# Nanobody mutations at a strand and helix of a UPF0145 protein

A glutamate, flanked by a phenylalanine and a leucine, marks the strand that formed much of this binding site. The target was the UPF0145 protein BLi01945/BL05168 from Bacillota, and the binder was a nanobody. Every structure and every judgment of binding here came from computation, not from measurement.

Target sequence: MIIVTTDTIANQNIVEVKGLVTSSIVQSRNIGKDILSGLKSVIGGELKNYTQMLEDSKKAVRERLVNQAEELGANAIVGLRFELSAGQGTSELIGYGTAVVIG

Starting nanobody: QVQLVESGGGLVQAGGSLRLSCAASGFTADDYYDRWYRQAPGKEREWVAAIRVGTGNTYYADSVKGRFTISRDNAKNTVYLQMNSLKPEDTAVYYCNVKVEISEDFAVTYWGQGTQVTVSA

Predicted structure:
Amino acid sequence: MIIVTTDTIANQNIVEVKGLVTSSIVQSRNIGKDILSGLKSVIGGELKNYTQMLEDSKKAVRERLVNQAEELGANAIVGLRFELSAGQGTSELIGYGTAVVIG
Amino acid sequence: QVQLVESGGGLVQAGGSLRLSCAASGFTADDYYDRWYRQAPGKEREWVAAIRVGTGNTYYADSVKGRFTISRDNAKNTVYLQMNSLKPEDTAVYYCNVKVEISEDFAVTYWGQGTQVTVSA
Repeated sequence: MIIVTTDTIANQNIVEVKGLVTSSIVQSRNIGKDILSGLKSVIGGELKNYTQMLEDSKKAVRERLVNQAEELGANAIVGLRFELSAGQGTSELIGYGTAVVIG
Repeated sequence: QVQLVESGGGLVQAGGSLRLSCAASGFTADDYYDRWYRQAPGKEREWVAAIRVGTGNTYYADSVKGRFTISRDNAKNTVYLQMNSLKPEDTAVYYCNVKVEISEDFAVTYWGQGTQVTVSA
């Protein structure tokens, strides 16, 4: 499965759009609130903890997106984006993209 | 610690006006979006308006263009939504939201608790 953040893939044509793929993971820790609060000041060890948790969550969401794209009959995902949505007590990592067939 | 607190909601008759405020604390960035969303009972949350702090550019949903105005007081770190010519279909919980683009493919957003706006016929 080819996965890109761009809307196109170099030297490949999109021959069919299969649809939206989207998935999310809710974190009990409000990492999004912590990241926004930390834009003013940085605590090195605490940033490392947030980075690992975020990378683990991105990996899990990506695997779900790939599974959805395969179920749709796609061979690529274009326009991959992540959004970390924070509320009062938790954060939700949302991933989304467009499942396509490249020729 | 970041907080967003909405205020200014209430009951108003159709054709009336209301000004919502969203005060931000514990958060400062040079370039990001302040946004308003709303959610009516039984409906999905929908985007209403946005202002980009770095440029001052404003953006509106078609349903509110010409009636609603988003603005910002940078000294108070507060965003406003002036709502004029209100209609019963504007009845909703209004949420303020910030969006910071960390990179081309990753953004962080934060939601306030919301304030109720009720427009009577």

Numbering runs sequentially along each chain, not by an antibody scheme. Initially, the binder's CDR3 and the adjoining W111 paired backbone to backbone with target F82, L84 and A86, while T109 hydrogen-bonded to the glutamate, E83. Binder F27, V100, V108 and Y110 packed against L36 on a target helix. Each variant was built on the incumbent, the best design so far, and compared with it.

## G54→R + K99→R

This variant was predicted to bind better and became the incumbent. Position 54, in CDR2, made no lasting target contact as either residue. In CDR3, R99 grazed target E83, with which the lysine had no steady contact, while binder F27 stopped packing on target L39. Arginine's long, positive side chain plausibly suited the glutamate, but neither mutation was tested alone.

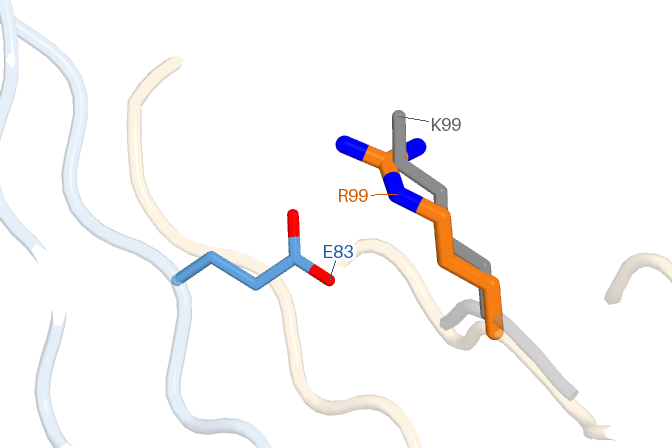
K99→R near target E83, with the old side chain gray, the new one orange and target residues blue. Dashes in these pictures mark polar contacts in a single prediction; the text goes by what most predictions agree on, which may be fewer bonds.

## A29→G + F106→L

The calculation disfavored this pair. G29 in CDR1 lost alanine's faint touch on target L39. In CDR3, F106 had packed on target F82 and L84, but leucine reached only F82. Binder D105 traded packing on target T5 for a salt bridge with K58. Thinner hydrophobic coverage may have contributed to the loss.

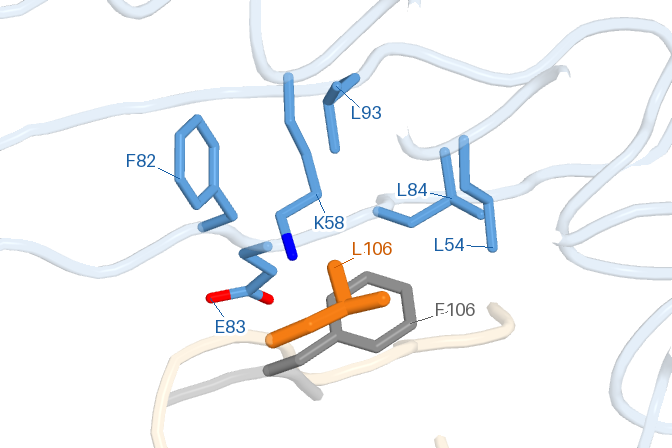
F106→L among target L54, K58, F82, L84 and L93.

## D105→E + Y110→N

Together these CDR3 mutations were predicted to diminish binding sharply. E105 kept the aspartate's contacts with target T5 and F82. N110 still packed on target L36 and A86 but lost tyrosine's packing on K33 and hydrogen bond to Q88. Although binder V2 gained helix contacts, the pattern suggested that asparagine was too short to replace the ring.

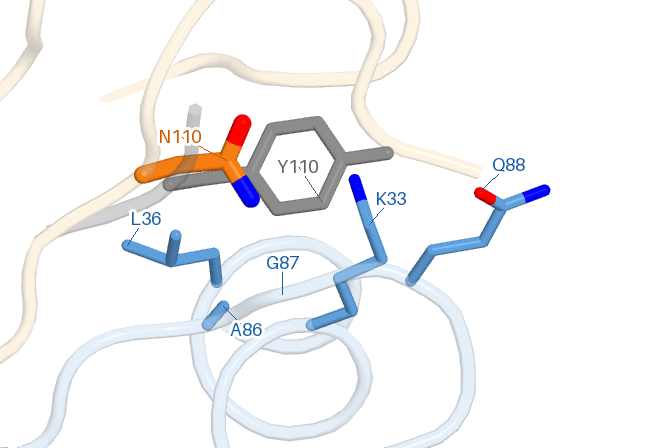
Y110→N beside target K33, L36, A86 and Q88.

## T109→L

Leucine at this CDR3 position gave a predicted loss. The backbone bonds to target L84 and A86 survived, but threonine's hydrogen bond to E83 gave way to packing on E83 and S85. A hydrocarbon side chain was probably a poor partner for these polar residues.

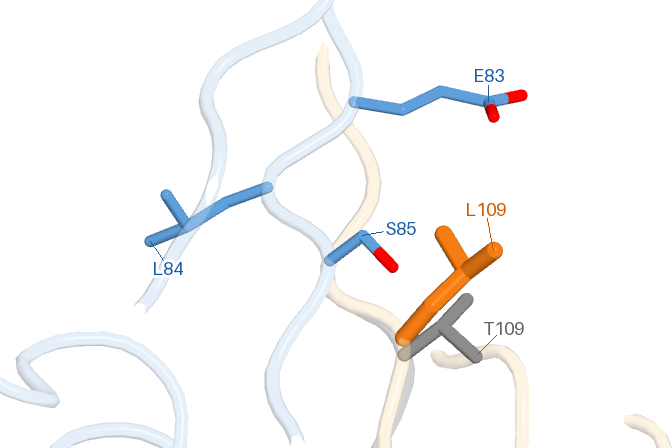
T109→L against target E83, L84 and S85.

## E104→Q

Predicted binding was essentially unchanged, and the incumbent stayed. E104 in CDR3 had only brushed target R81, and glutamine brushed R81 and T5. The charge seemed to matter little at this edge of the site.

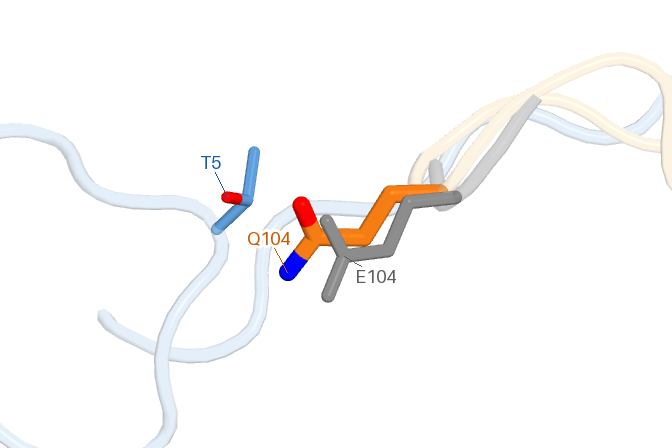
E104→Q near target T5.

## F27→Y + Y110→R

This variant was a much poorer predicted binder, with no reliable placement on the target. F27 in CDR1 had lightly touched target L36, while Y110 had packed on K33, L36 and A86 and bonded to Q88. A positive arginine beside K33 may have been unfavorable, but its effect could not be separated from that of the added hydroxyl at 27.

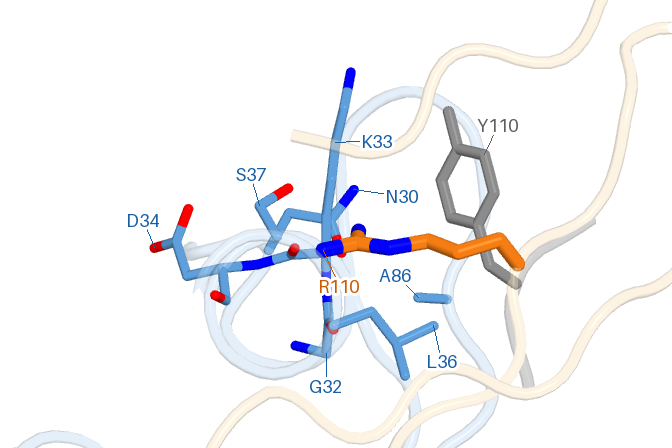
Y110→R, laid onto the earlier design's pose, near target K33, L36 and A86.

## F27→H + R99→G

The pair brought a large predicted loss and left the binding mode unresolved. It put a more polar ring at 27, near target L36, and removed the arginine near target E83. Either mutation could have been responsible, and glycine may also have loosened CDR3.

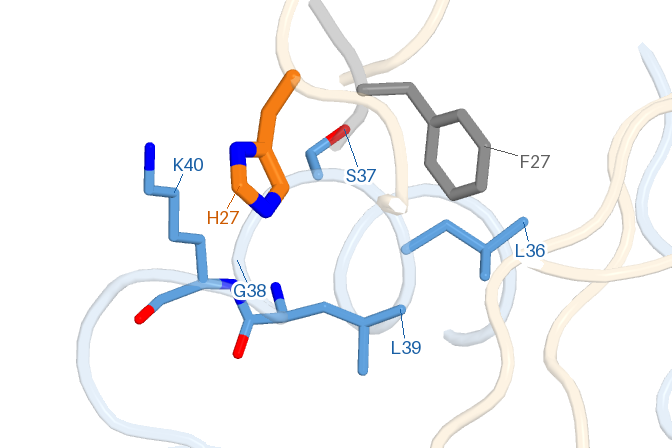
F27→H, laid onto the earlier design's pose, near target L36 and L39.

## D34→E

The calculation rated this variant about level with the incumbent, which was retained. Neither acid at this CDR1 position held a target contact, and new packing of binder Y110 on target G87 brought no evident benefit.

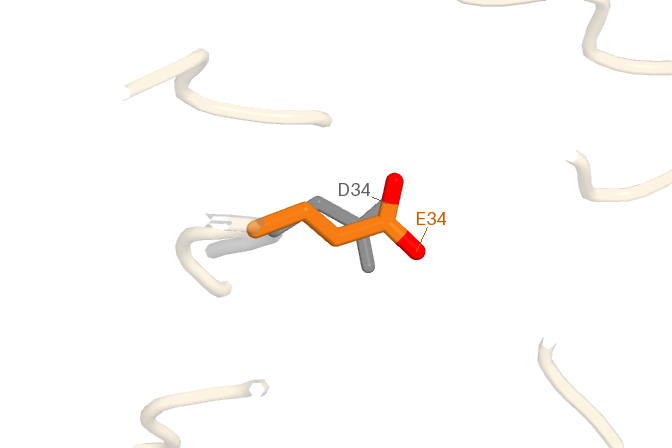
Binder D34→E, with no target residue close enough to draw.

## F27→A

Alanine alone was predicted to bind far worse, and no dependable complex emerged. F27's slight contact with target L36 did not explain so large an effect. The ring may have supported the binder's own loops, a role that could also have suffered in the tyrosine and histidine variants.

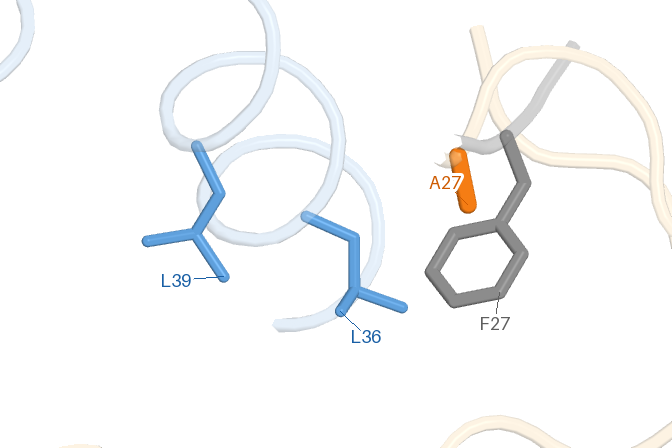
F27→A beside target L36 and L39.

## T109→K

Lysine was disfavored by the calculation. It replaced threonine's hydrogen bond to target E83 with a salt bridge, packed on S85 and kept the backbone pairing. However, binder W111 lost its backbone hydrogen bond to target Q88. As with leucine, a larger side chain may have fitted poorly here, even one with a complementary charge.

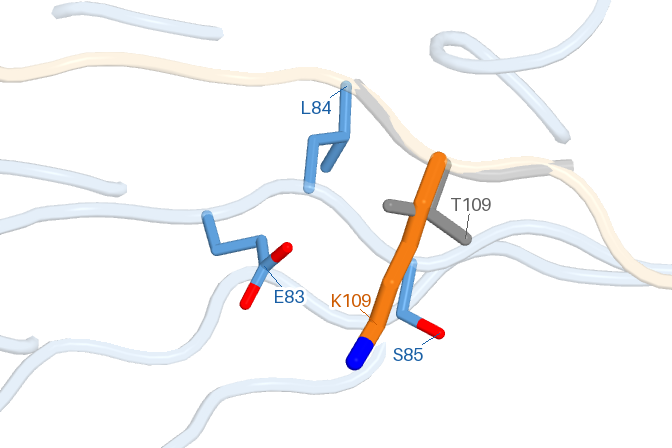
T109→K beside target E83, L84 and S85.

## T109→S

Serine was predicted to boost binding and joined R54 and R99 in the new incumbent. It preserved the hydrogen bond to target E83 and the backbone bonds to L84 and A86, while binder R35 in CDR1 gained a salt bridge with E83. Removing threonine's methyl group may have let the arginine approach without sacrificing the hydroxyl.

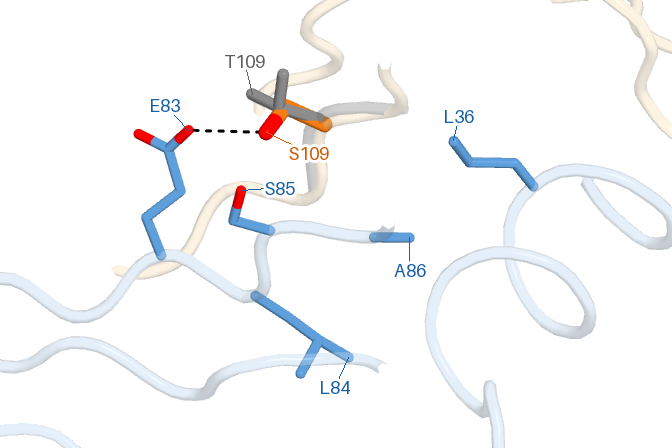
T109→S with target L36 and E83 through A86.

## R35→F + S109→G

This combination was strongly disfavored by the calculation and could not be placed with confidence. It removed both R35's salt bridge and S109's hydrogen bond to target E83. Lost polar support for the glutamate was a plausible cause, although the separate costs remained unknown.

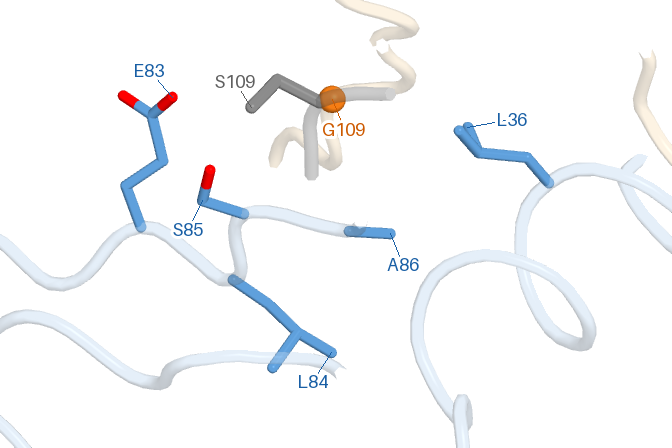
S109→G, laid onto the earlier design's pose, with target L36 and E83 through A86.

## T28→S + A107→L

These mutations were predicted to bind much worse. Position 28 in CDR1 skimmed target L39 and K40 before and after. L107 in CDR3 kept its backbone bonds to target F82 and L84 but now packed on E83, and the salt bridge that binder R99 made with E83 in the incumbent disappeared. The leucine may have crowded out the arginine, though it was not tested alone.

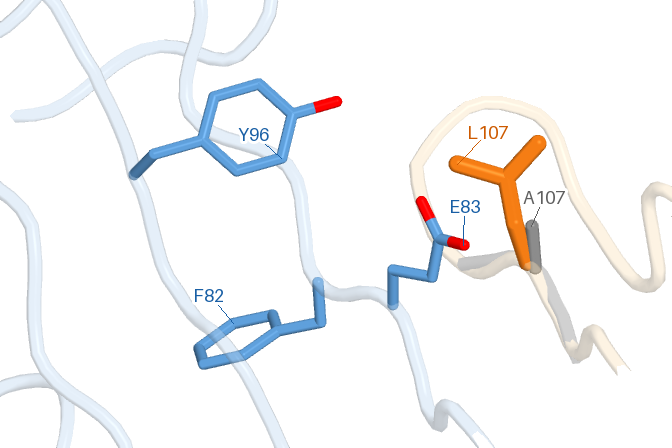
A107→L near target F82, E83 and Y96.

## S109→N

Asparagine caused a steep predicted loss. It kept the hydrogen bond to target E83 and the backbone pairing, and added packing on S85. Yet binder R35 lost its salt bridge, and binder Y110 and W111 lost their bonds to target Q88. New packing by binder V2 and F106 did not compensate. The larger amide apparently disturbed its neighbors.

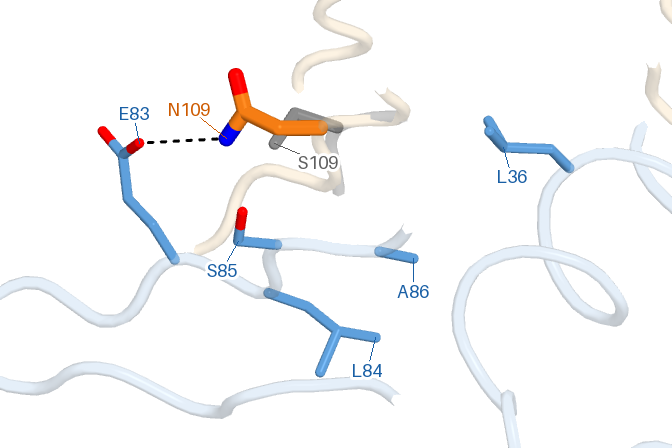
S109→N with target L36 and E83 through A86.

## S109→W

Tryptophan made a far poorer predicted binder, for which no trustworthy pose was found. Its bulky ring replaced the hydroxyl that had bonded to target E83 and probably could not fit beside the paired strands.

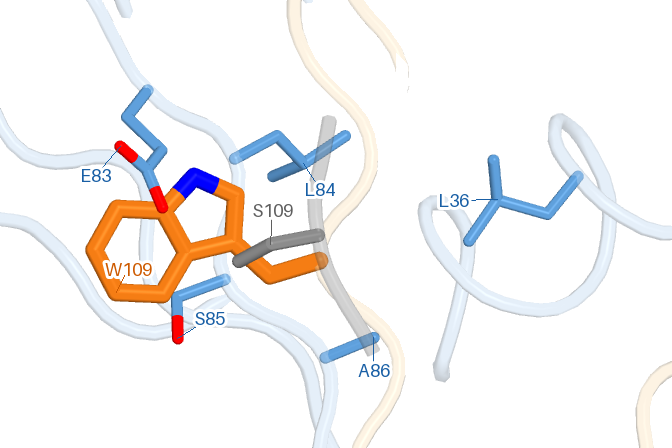
S109→W, laid onto the earlier design's pose, with target L36 and E83 through A86.

## R99→N

This mutation was predicted to diminish binding greatly, leaving the complex ill defined. R99 had formed a salt bridge with target E83, which a short, neutral asparagine could not reproduce. Considered with the earlier lysine and glycine, this suggested that both arginine's charge and its shape mattered.

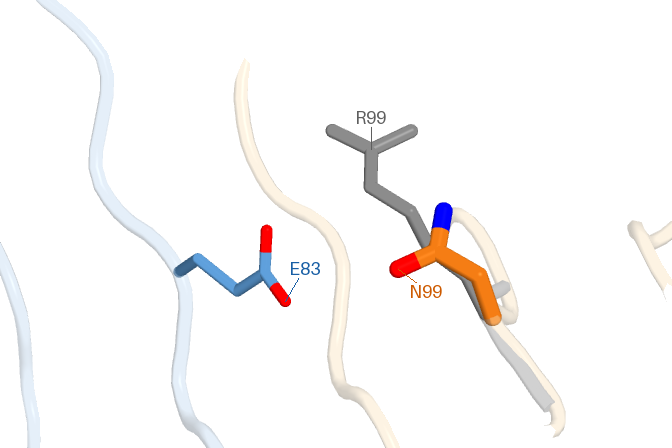
R99→N, laid onto the earlier design's pose, near target E83.

## Y110→F

Removing the hydroxyl produced a large predicted loss. Phenylalanine kept the packing on target K33, L36 and A86 and added G32, but lost the hydrogen bond to Q88. That bond was the likeliest explanation, consistent with the asparagine and arginine variants, which also lacked tyrosine's combination of ring and hydroxyl.

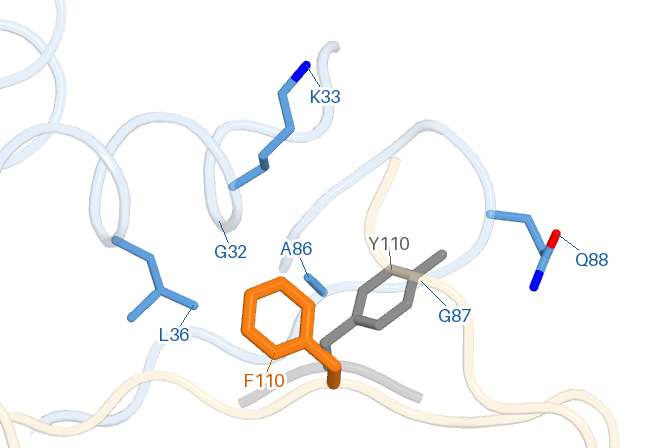
Y110→F among target G32, K33, L36, A86 and Q88.

## F106→V + V108→M

The calculation heavily disfavored this CDR3 pair. V106 packed on target K58 instead of F82 and L84, and M108 kept G32 and L84 but lost L36. Binder V100 also left target L36, and W111 lost its bond to Q88. The hydrophobic fit seemed to have deteriorated, and a new salt bridge from binder D105 to target K58 again failed to rescue it.

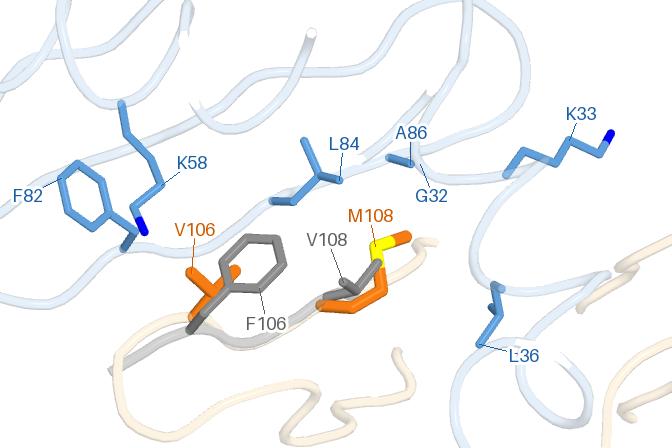
F106→V and V108→M among target G32, L36, K58, F82 and L84.

## G26→R + T28→V

This CDR1 variant was predicted to bind far worse. G26 had grazed target L36 and S37, whereas arginine made no lasting contact. At 28, light contact shifted from target L39 and K40 to L36 and S37. Such marginal contacts did not account for the loss, which may have reflected a changed loop shape.

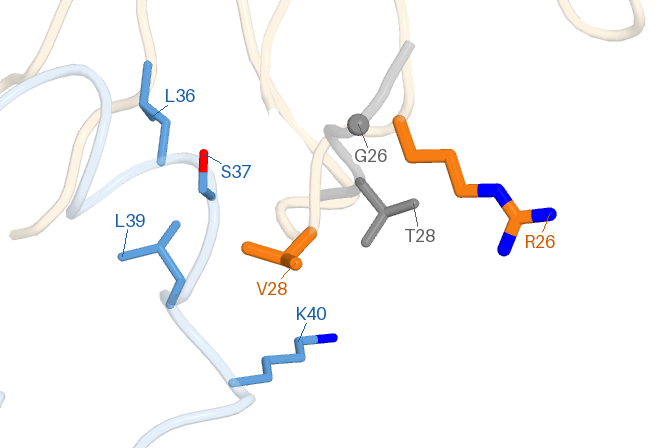
G26→R and T28→V near target L36, S37, L39 and K40.

## The resulting design

The best design carried G54→R + K99→R + T109→S. It was predicted to bind far better than the starting nanobody, with moderate confidence in the modelled interface.

Final nanobody: QVQLVESGGGLVQAGGSLRLSCAASGFTADDYYDRWYRQAPGKEREWVAAIRVRTGNTYYADSVKGRFTISRDNAKNTVYLQMNSLKPEDTAVYYCNVRVEISEDFAVSYWGQGTQVTVSA

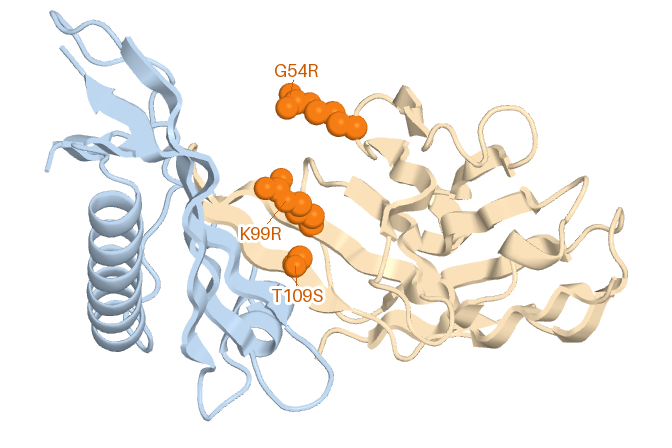
The final complex, with the target pale blue, the binder pale orange and side chains that differ from the start as orange spheres.

## What the predictions favored

The preferred interface paired the backbone of binder D105, A107, S109 and W111 with target F82, L84 and A86. Target E83 was best served by arginines at binder 35 and 99 and a small hydroxyl side chain at 109, serine ahead of threonine. Larger residues at 109 were disfavored even when they bonded to E83, and the one variant with more bulk at 107 also fared poorly.

On the hydrophobic side, the predictions favored binder F106 against target F82 and L84, and V100 and V108 against L36, although the evidence for 106 and 108 came from paired mutations. Position 27 did best as phenylalanine, and 110 as tyrosine, with its ring on the helix and its hydroxyl available to target Q88. Binder positions 34 and 104 tolerated conservative changes, and the contribution of R54 remained unknown. The changes to avoid were those that crowded or removed the partners of E83, thinned the hydrophobic packing, or gave up the bonds to Q88.